The binder covers a largely hydrophobic face of a β-sheet in a bacterial DUF1963 domain-containing protein, along with the sheet's exposed edge strand and the neighbouring loops. It is an 87-residue minibinder that pairs one strand with that edge and lays two helices across the face. Every structure and every effect on binding described here is a computer prediction, not a measurement.

Target sequence: MFLRELKIDINKNIENINLESLGKRSKLGGSPIWIQNEENVCCDSCSNQMSFISQIDSIDYSENIDFESKSEYMFGDVGMIYVFFCFDCLETKSIFQCY

Starting binder: NTMRLFFEIAGEPVIVDVADDGRIRLRLGDNVYDAQVTFSGNESRFRLLNPRTARELARRMADGDPAAMPIWLIFNKAARTLAEANQ

Backbone model:
Amino acid sequence: MFLRELKIDINKNIENINLESLGKRSKLGGSPIWIQNEENVCCDSCSNQMSFISQIDSIDYSENIDFESKSEYMFGDVGMIYVFFCFDCLETKSIFQCY
Amino acid sequence: NTMRLFFEIAGEPVIVDVADDGRIRLRLGDNVYDAQVTFSGNESRFRLLNPRTARELARRMADGDPAAMPIWLIFNKAARTLAEANQ
Repeated sequence: MFLRELKIDINKNIENINLESLGKRSKLGGSPIWIQNEENVCCDSCSNQMSFISQIDSIDYSENIDFESKSEYMFGDVGMIYVFFCFDCLETKSIFQCY
Repeated sequence: NTMRLFFEIAGEPVIVDVADDGRIRLRLGDNVYDAQVTFSGNESRFRLLNPRTARELARRMADGDPAAMPIWLIFNKAARTLAEANQ
């Protein structure tokens, strides 16, 4: 199943963001933008190809770095989380790729 | 032990409780979604514990309900936060 792409609003003062990548980094629906090799993500239960739900770019959270933040991106590598869903089995798989 | 995380979907507050054993409870208005998460390498897996609730949420996503996909995003952020806390 292919889900309609929705842009995630970035409501912070994000300076030096490459505008050509806006809407390509963190997004809902559409197609994944792989930062490493493309992956064919299949459901472990039925082996069908899973539907892409969203991707979450660590850089979209870095502008929220304050001294009290406990974001996973403050301790992890710079990377992307890709979220997939199997509509047949109702199961979710998330994959992390780092630079 | 549990963690409580706070999010918003279109101005509606979302409260997420994350237990050490991978149970995650998401509250959005009158709706409650319970899930169990497990981890394997660079992957995490979860599914909603109530099959009727899971089918309804999947139907909303298929119909293009803009509030449905963010719920999955929040679940995945919560699961990742738990994984980082347990490392």

At the start, binder residues N42, S44 and F46 form backbone hydrogen bonds with target F96, S94 and T92. The first helix covers target F85, F87 and L90, and the second runs from target L3 and L28 across to I81. Each mutant is built on, and compared with, the best design so far, called the parent.

Replacing G64, L73 and R80 together (G64P, L73A, R80K) weakens the modelled interaction. In the parent, G64 grazes target R4, while L73 and R80 rest on target I56 and I81. The mutant cannot be placed reliably, so its contacts are unknown. Proline may strain the loop and alanine removes hydrophobic bulk, but no single replacement can be blamed.

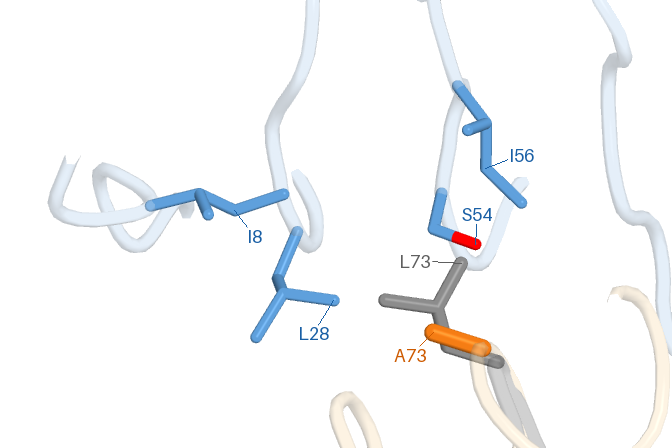
L73A laid onto the parent's pose near target S54 and I56, with the old side chain gray, the new one orange and target residues blue. In every panel, a dashed line is a polar contact in that particular model; the text goes by what most predictions agree on, which may be fewer bonds.

With M69E, the modelled interaction gets weaker. M69, on the second helix, sits among target L3, L6, L28 and I53. No dependable pose emerges with glutamate, plausibly because these hydrocarbon side chains offer nothing to compensate a buried charge.

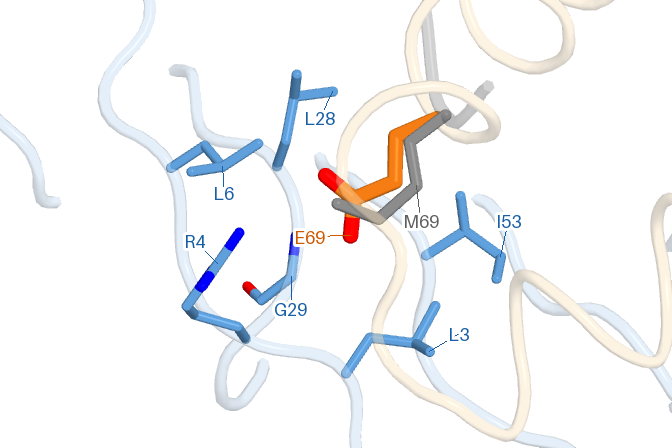
M69E laid onto the parent's pose, among target L3, L6, L28 and I53.

W72L makes the modelled interaction much stronger, and this mutant becomes the parent. Both side chains reach from the second helix to target F85, but with leucine, target S94 gains a hydrogen bond from binder S44 and packing from binder N76. The smaller residue probably lets the binder settle more closely against the sheet.

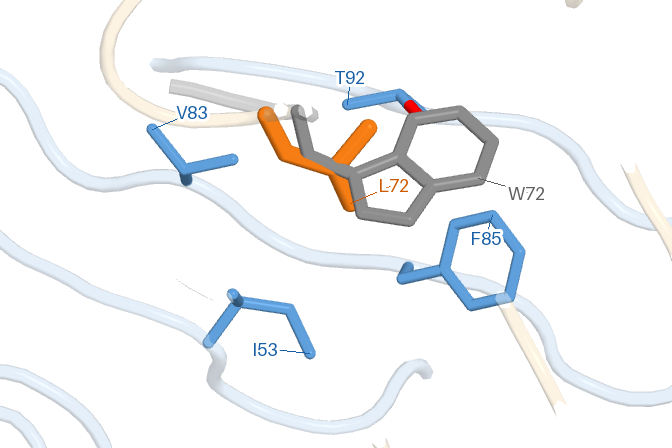
W72L beside target I53, V83, F85 and T92.

M69L leaves the modelled interaction much weaker. Methionine fits among target L3, L6, L28 and I53, whereas the leucine mutant has no trustworthy placement. Hydrophobicity alone appears insufficient here, and the pocket may need methionine's long, flexible, unbranched shape.

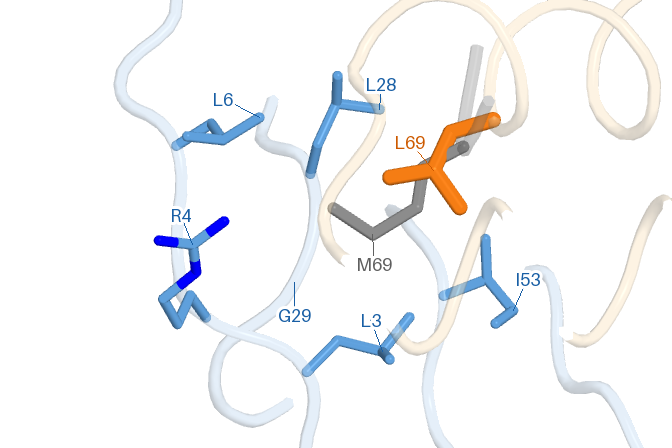
M69L surrounded by target L3, L6, L28 and I53.

After F46H, the modelled interaction is about the same. Histidine keeps both the backbone hydrogen bond and the side-chain contact with target T92, while the salt bridge to target E91 passes from binder R47 to R45. Strand pairing seems to matter more at this position than the type of ring. The parent keeps F46.

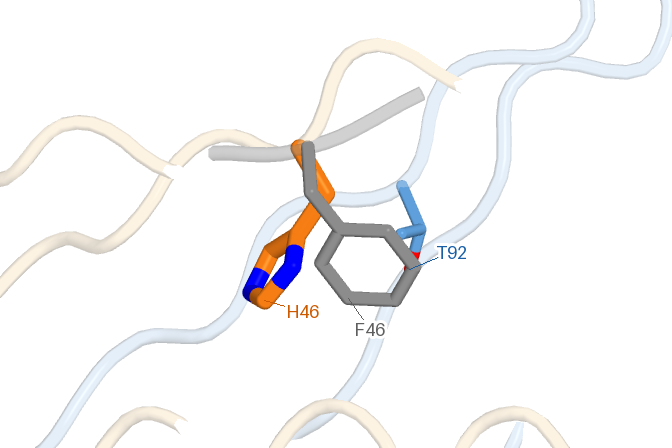
F46H next to target T92.

N76A greatly strengthens the modelled interaction and is carried forward. Asparagine, on the second helix, lies against target V83 and S94 and hydrogen-bonds to the serine. Alanine only brushes these two and target I81, and binder K77 gains contact with I81. A likely explanation is that fitting a polar amide into this tight, mostly nonpolar space costs more than its hydrogen bond returns.

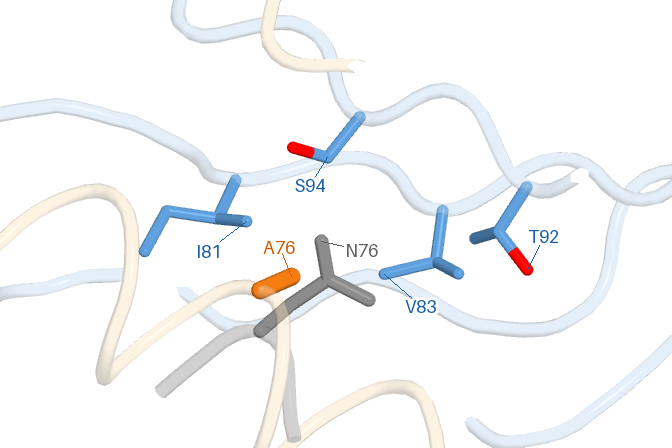
N76A facing target I81, V83, T92 and S94.

R80F makes no appreciable difference to the modelled interaction. Arginine already reaches from the second helix to target I81 and F96. The ring adds target S94 and I95, while binder E43 loses its salt bridge to target K93. The wider contact brings no net gain, and R80 stays.

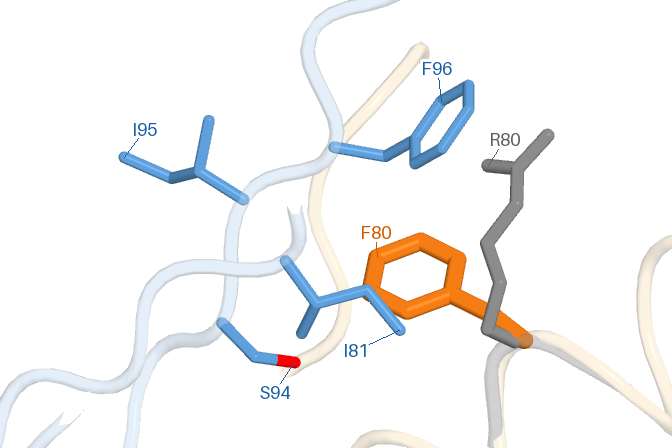
R80F with target I81, S94, I95 and F96.

With L73S, the modelled interaction holds steady. Leucine lies against target S54 and I56; serine still touches I56 and forms a hydrogen bond to S54, while binder M61 loses contact with target I53. The new bond may offset the lost bulk, but the replacement is not adopted.

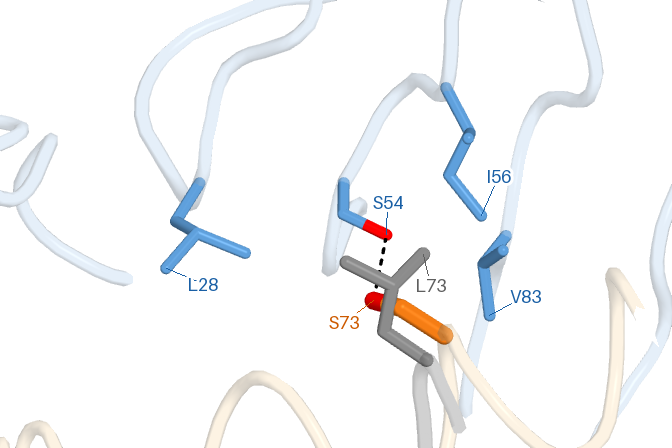
L73S near target L28, S54, I56 and V83.

The combination of E43T, S44L and E84A leaves the modelled interaction essentially unchanged, and the parent stands. On the pairing strand, T43 touches target K93 without glutamate's salt bridge, and L44 keeps the backbone bond to target S94 while trading serine's additional hydrogen bond for packing. Removing the two glutamates also removes like-charge pairings with target E39 and D77. These effects may cancel, or each may be small.

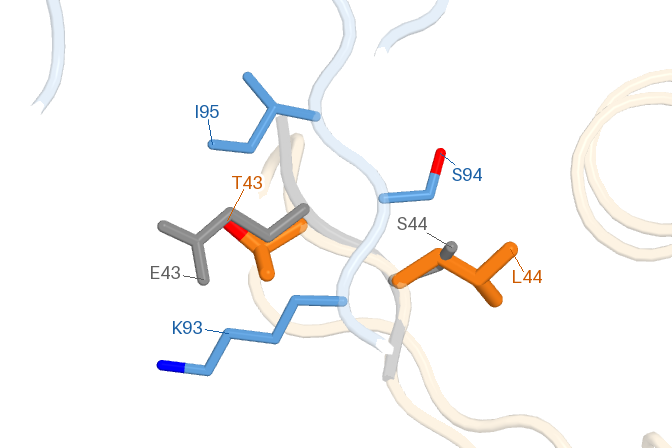
S44L and E43T alongside target K93, S94 and I95.

A58Y weakens the modelled interaction sharply. Alanine, on the first helix, fits against target F85 and F87. Tyrosine meets target F85 and L90 instead, and binder A54 and M69 lose their respective contacts with target L90 and L6. The ring is probably too large for the gap and props the helix away from the surface.

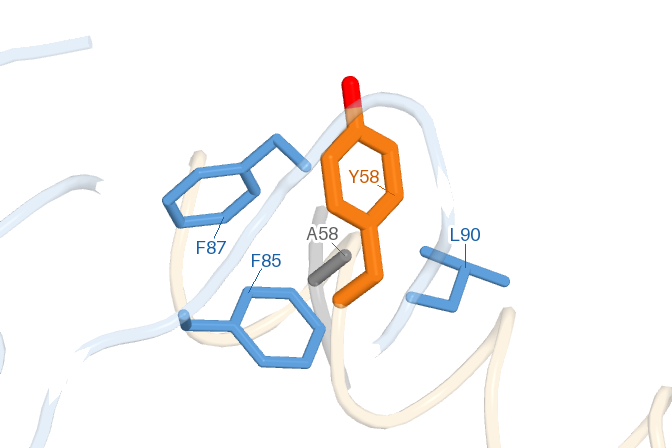
A58Y against target F85, F87 and L90.

F46I yields a modelled interaction on a par with the parent's and is not kept. Isoleucine, whose branched shape suits a strand, preserves the backbone bond and packing with target T92. Some nearby polar contacts disappear, including the salt bridge from binder R45 to target D44, at no evident net cost. An aromatic ring appears unnecessary here.

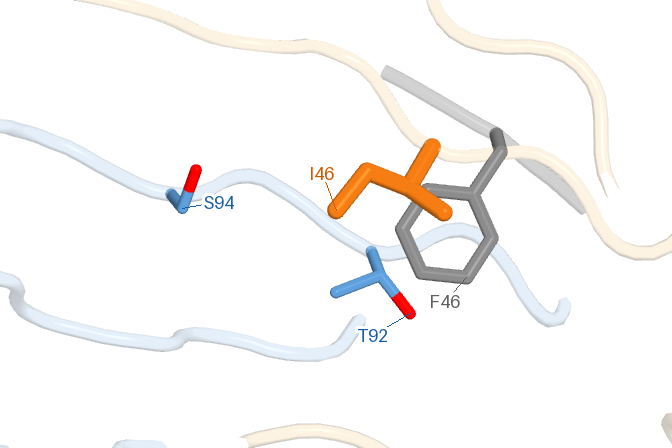
F46I beside target T92 and S94.

N42M neither strengthens nor weakens the modelled interaction noticeably. This loop residue, just before the pairing strand, retains its backbone bond with target F96. Methionine exchanges asparagine's side-chain hydrogen bond to the F96 backbone for packing against that residue, apparently an even trade. N42 remains.

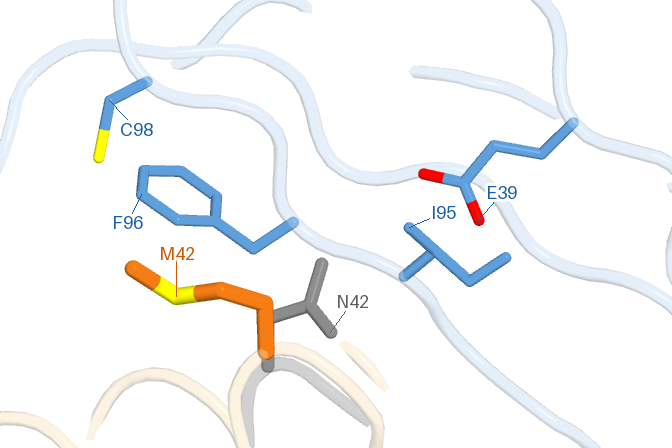
N42M near target E39, I95, F96 and C98.

With R45K, the modelled interaction stays at the parent's level. Lysine preserves the salt bridge from the pairing strand to target D44 and adds a contact with target K93. Either long, positive side chain seems to serve, and arginine is retained.

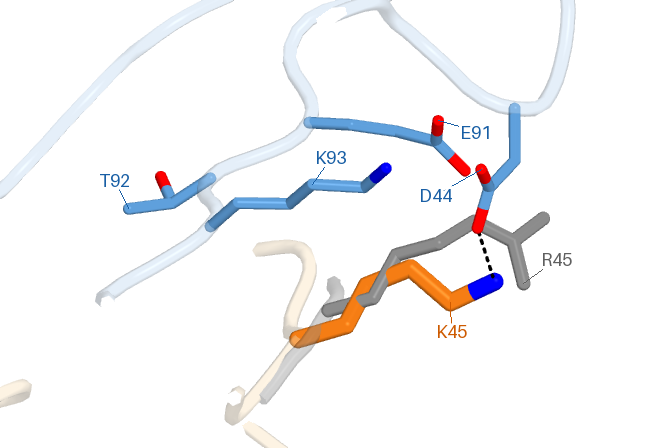
R45K with target D44, E91, T92 and K93.

A54L gives a far weaker modelled interaction. Alanine, on the first helix, touches target L90. Leucine also reaches target F85, but the binder shifts, and its R47 loses a hydrogen bond to the backbone of target C89 and contact with target E91. New contacts along the pairing strand do not compensate. As at binder position 58, extra bulk seems to displace a closely seated helix.

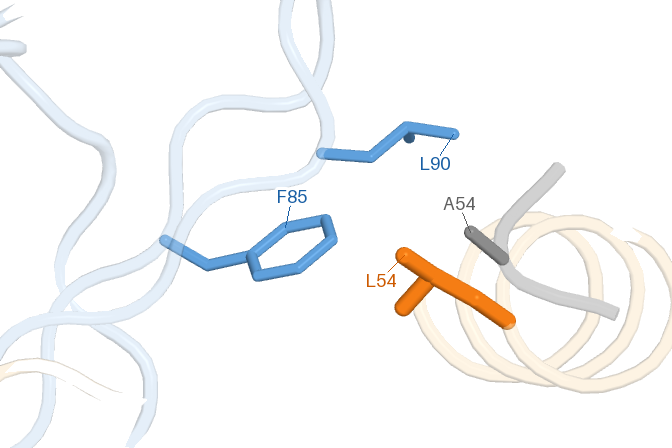
A54L against target F85 and L90.

N42Y has little effect on the modelled interaction and is not carried forward. Tyrosine gives up asparagine's side-chain hydrogen bond and lies against target E39 and I95, with the backbone bond to target F96 intact. Together with N42M, this suggests that the position contributes mainly through its backbone.

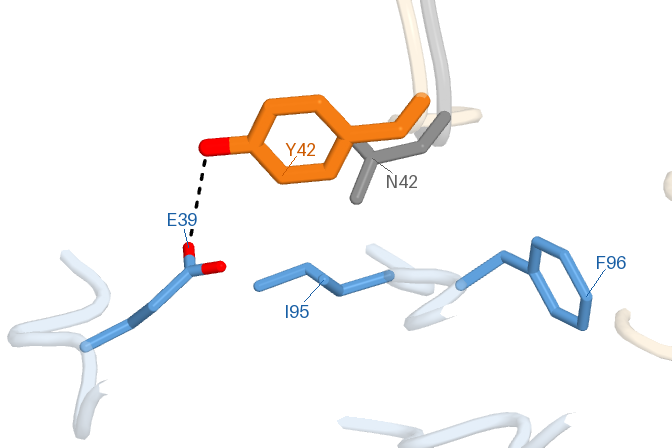
N42Y beside target E39, I95 and F96.

When N42Q, M69W and R80K are combined, the modelled interaction gets weaker. Q42 keeps the backbone bond to target F96, and K80 keeps arginine's packing while adding a salt bridge to target D77. W69 touches target L3, L6 and L28 but, unlike methionine, misses I53. The earlier results at binder position 69 make tryptophan the likeliest cause, although this mutant does not isolate it.

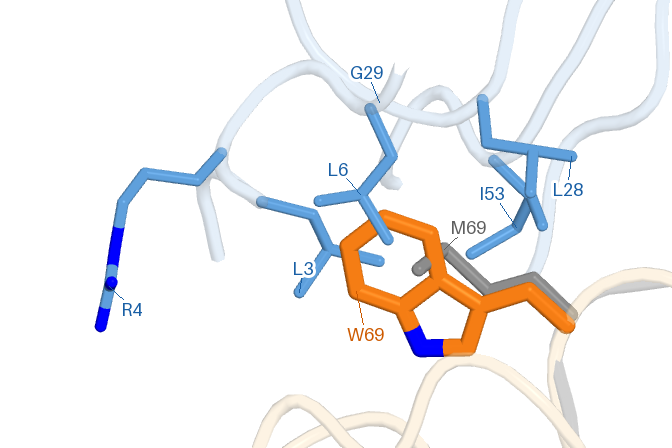
M69W among target L3, L6, L28 and I53.

M61Y, M69F and E84K together weaken the modelled interaction. On the first helix, binder Y61 keeps methionine's contacts with target I53 and F87 but loses F85. F69 keeps target L3 and L28 but loses L6 and I53. K84 replaces a like-charge pairing with packing against target G76 and D77. The poorer fit of the rigid rings may outweigh any electrostatic benefit, though the effects cannot be separated.

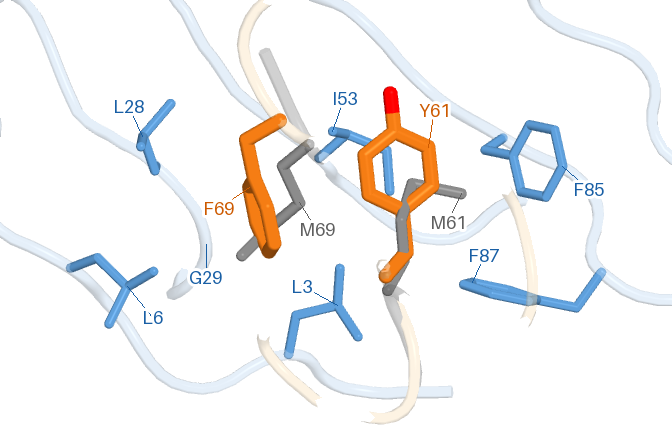
M69F and M61Y with target L3, L6, L28, I53, F85 and F87.

With M61L, P70Q and K77I together, the modelled interaction gets stronger, and all three pass into the parent. L61 keeps methionine's contacts with target I53, F85 and F87, and Q70 touches target L28 as proline does. Position 77 moves from target Y61 and I81 to target I56 and M74, nonpolar partners that suit isoleucine. Binder P66 and L72 also gain contact with target L6 and I53, respectively. The second helix may be better seated, but the credit belongs to the group.

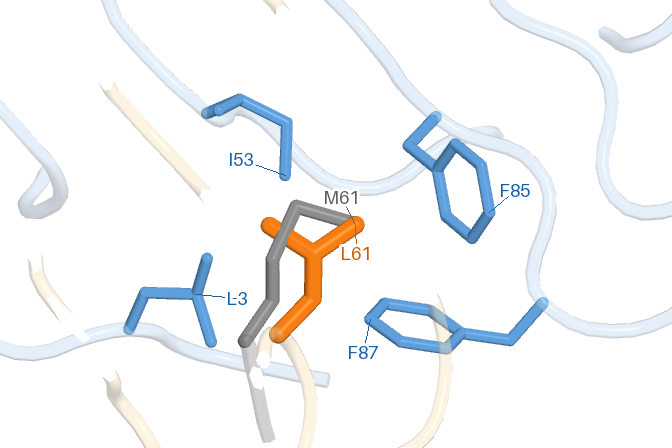
M61L near target L3, I53, F85 and F87.

The set F6A, F46Y and L61Y produces a weaker modelled interaction. Alanine removes the contact between the binder's first strand and target E15. Y46 maintains the pairing with target T92, binder Y61 touches target F85 and F87 but loses I53, and binder S44 loses a hydrogen bond to target S94. Both mutants with tyrosine at 61 cover that patch incompletely and fare worse, though neither tests it alone.

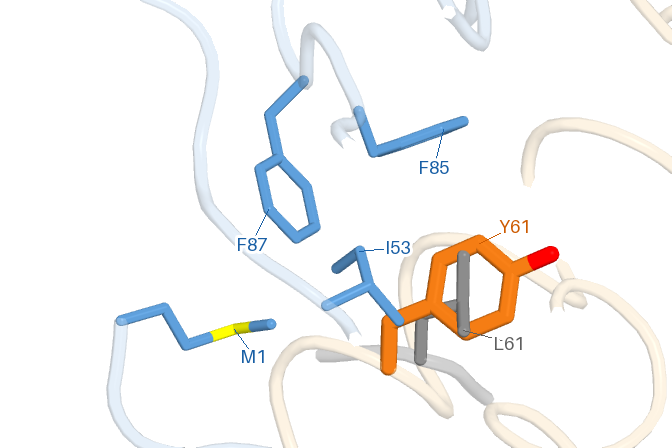
L61Y beside target M1, I53, F85 and F87.

The best design of the series carries M61L, P70Q, W72L, N76A and K77I. Its modelled interaction is much stronger than that of the starting binder, and its interface is predicted with confidence.

Final binder: NTMRLFFEIAGEPVIVDVADDGRIRLRLGDNVYDAQVTFSGNESRFRLLNPRTARELARRLADGDPAAMQILLIFAIAARTLAEANQ

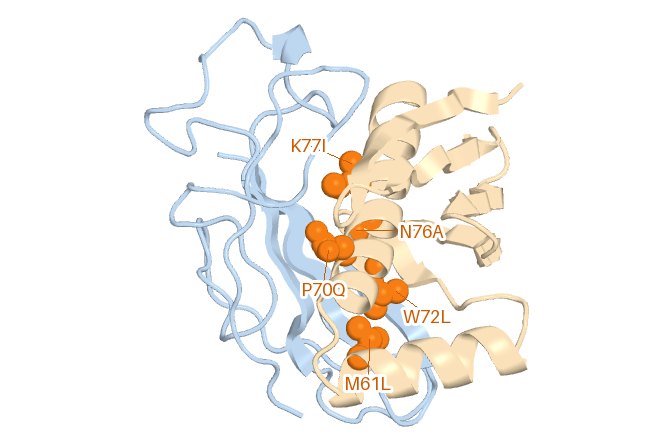
The whole final complex, with the target pale blue, the binder pale orange and the side chains that differ from the start as orange spheres.

The predictions favor a binder that pairs its backbone at positions 42, 44 and 46 with target F96, S94 and T92. Side chains along this stretch are fairly interchangeable, and none of the alternatives tried gives a gain.

The helices are more selective. The first does best with alanine at 54 and 58, against target L90 and F85, where the larger residues tried are strongly disfavored. On the second, the predictions favor methionine at 69 for the pocket around target L3, L28 and I53, leucine over tryptophan at 72, and alanine over asparagine at 76. Leucine at 61, glutamine at 70 and isoleucine at 77 are favored as a set, while 73 accepts leucine or serine and 80 accepts arginine or phenylalanine.

The models argue against bulk beneath the first helix, against glutamate or leucine at 69 and, less certainly, against aromatic rings at 61 and 69. On this surface, predicted binding seems to depend more on side chains that let the helices lie close than on additional salt bridges or hydrogen bonds.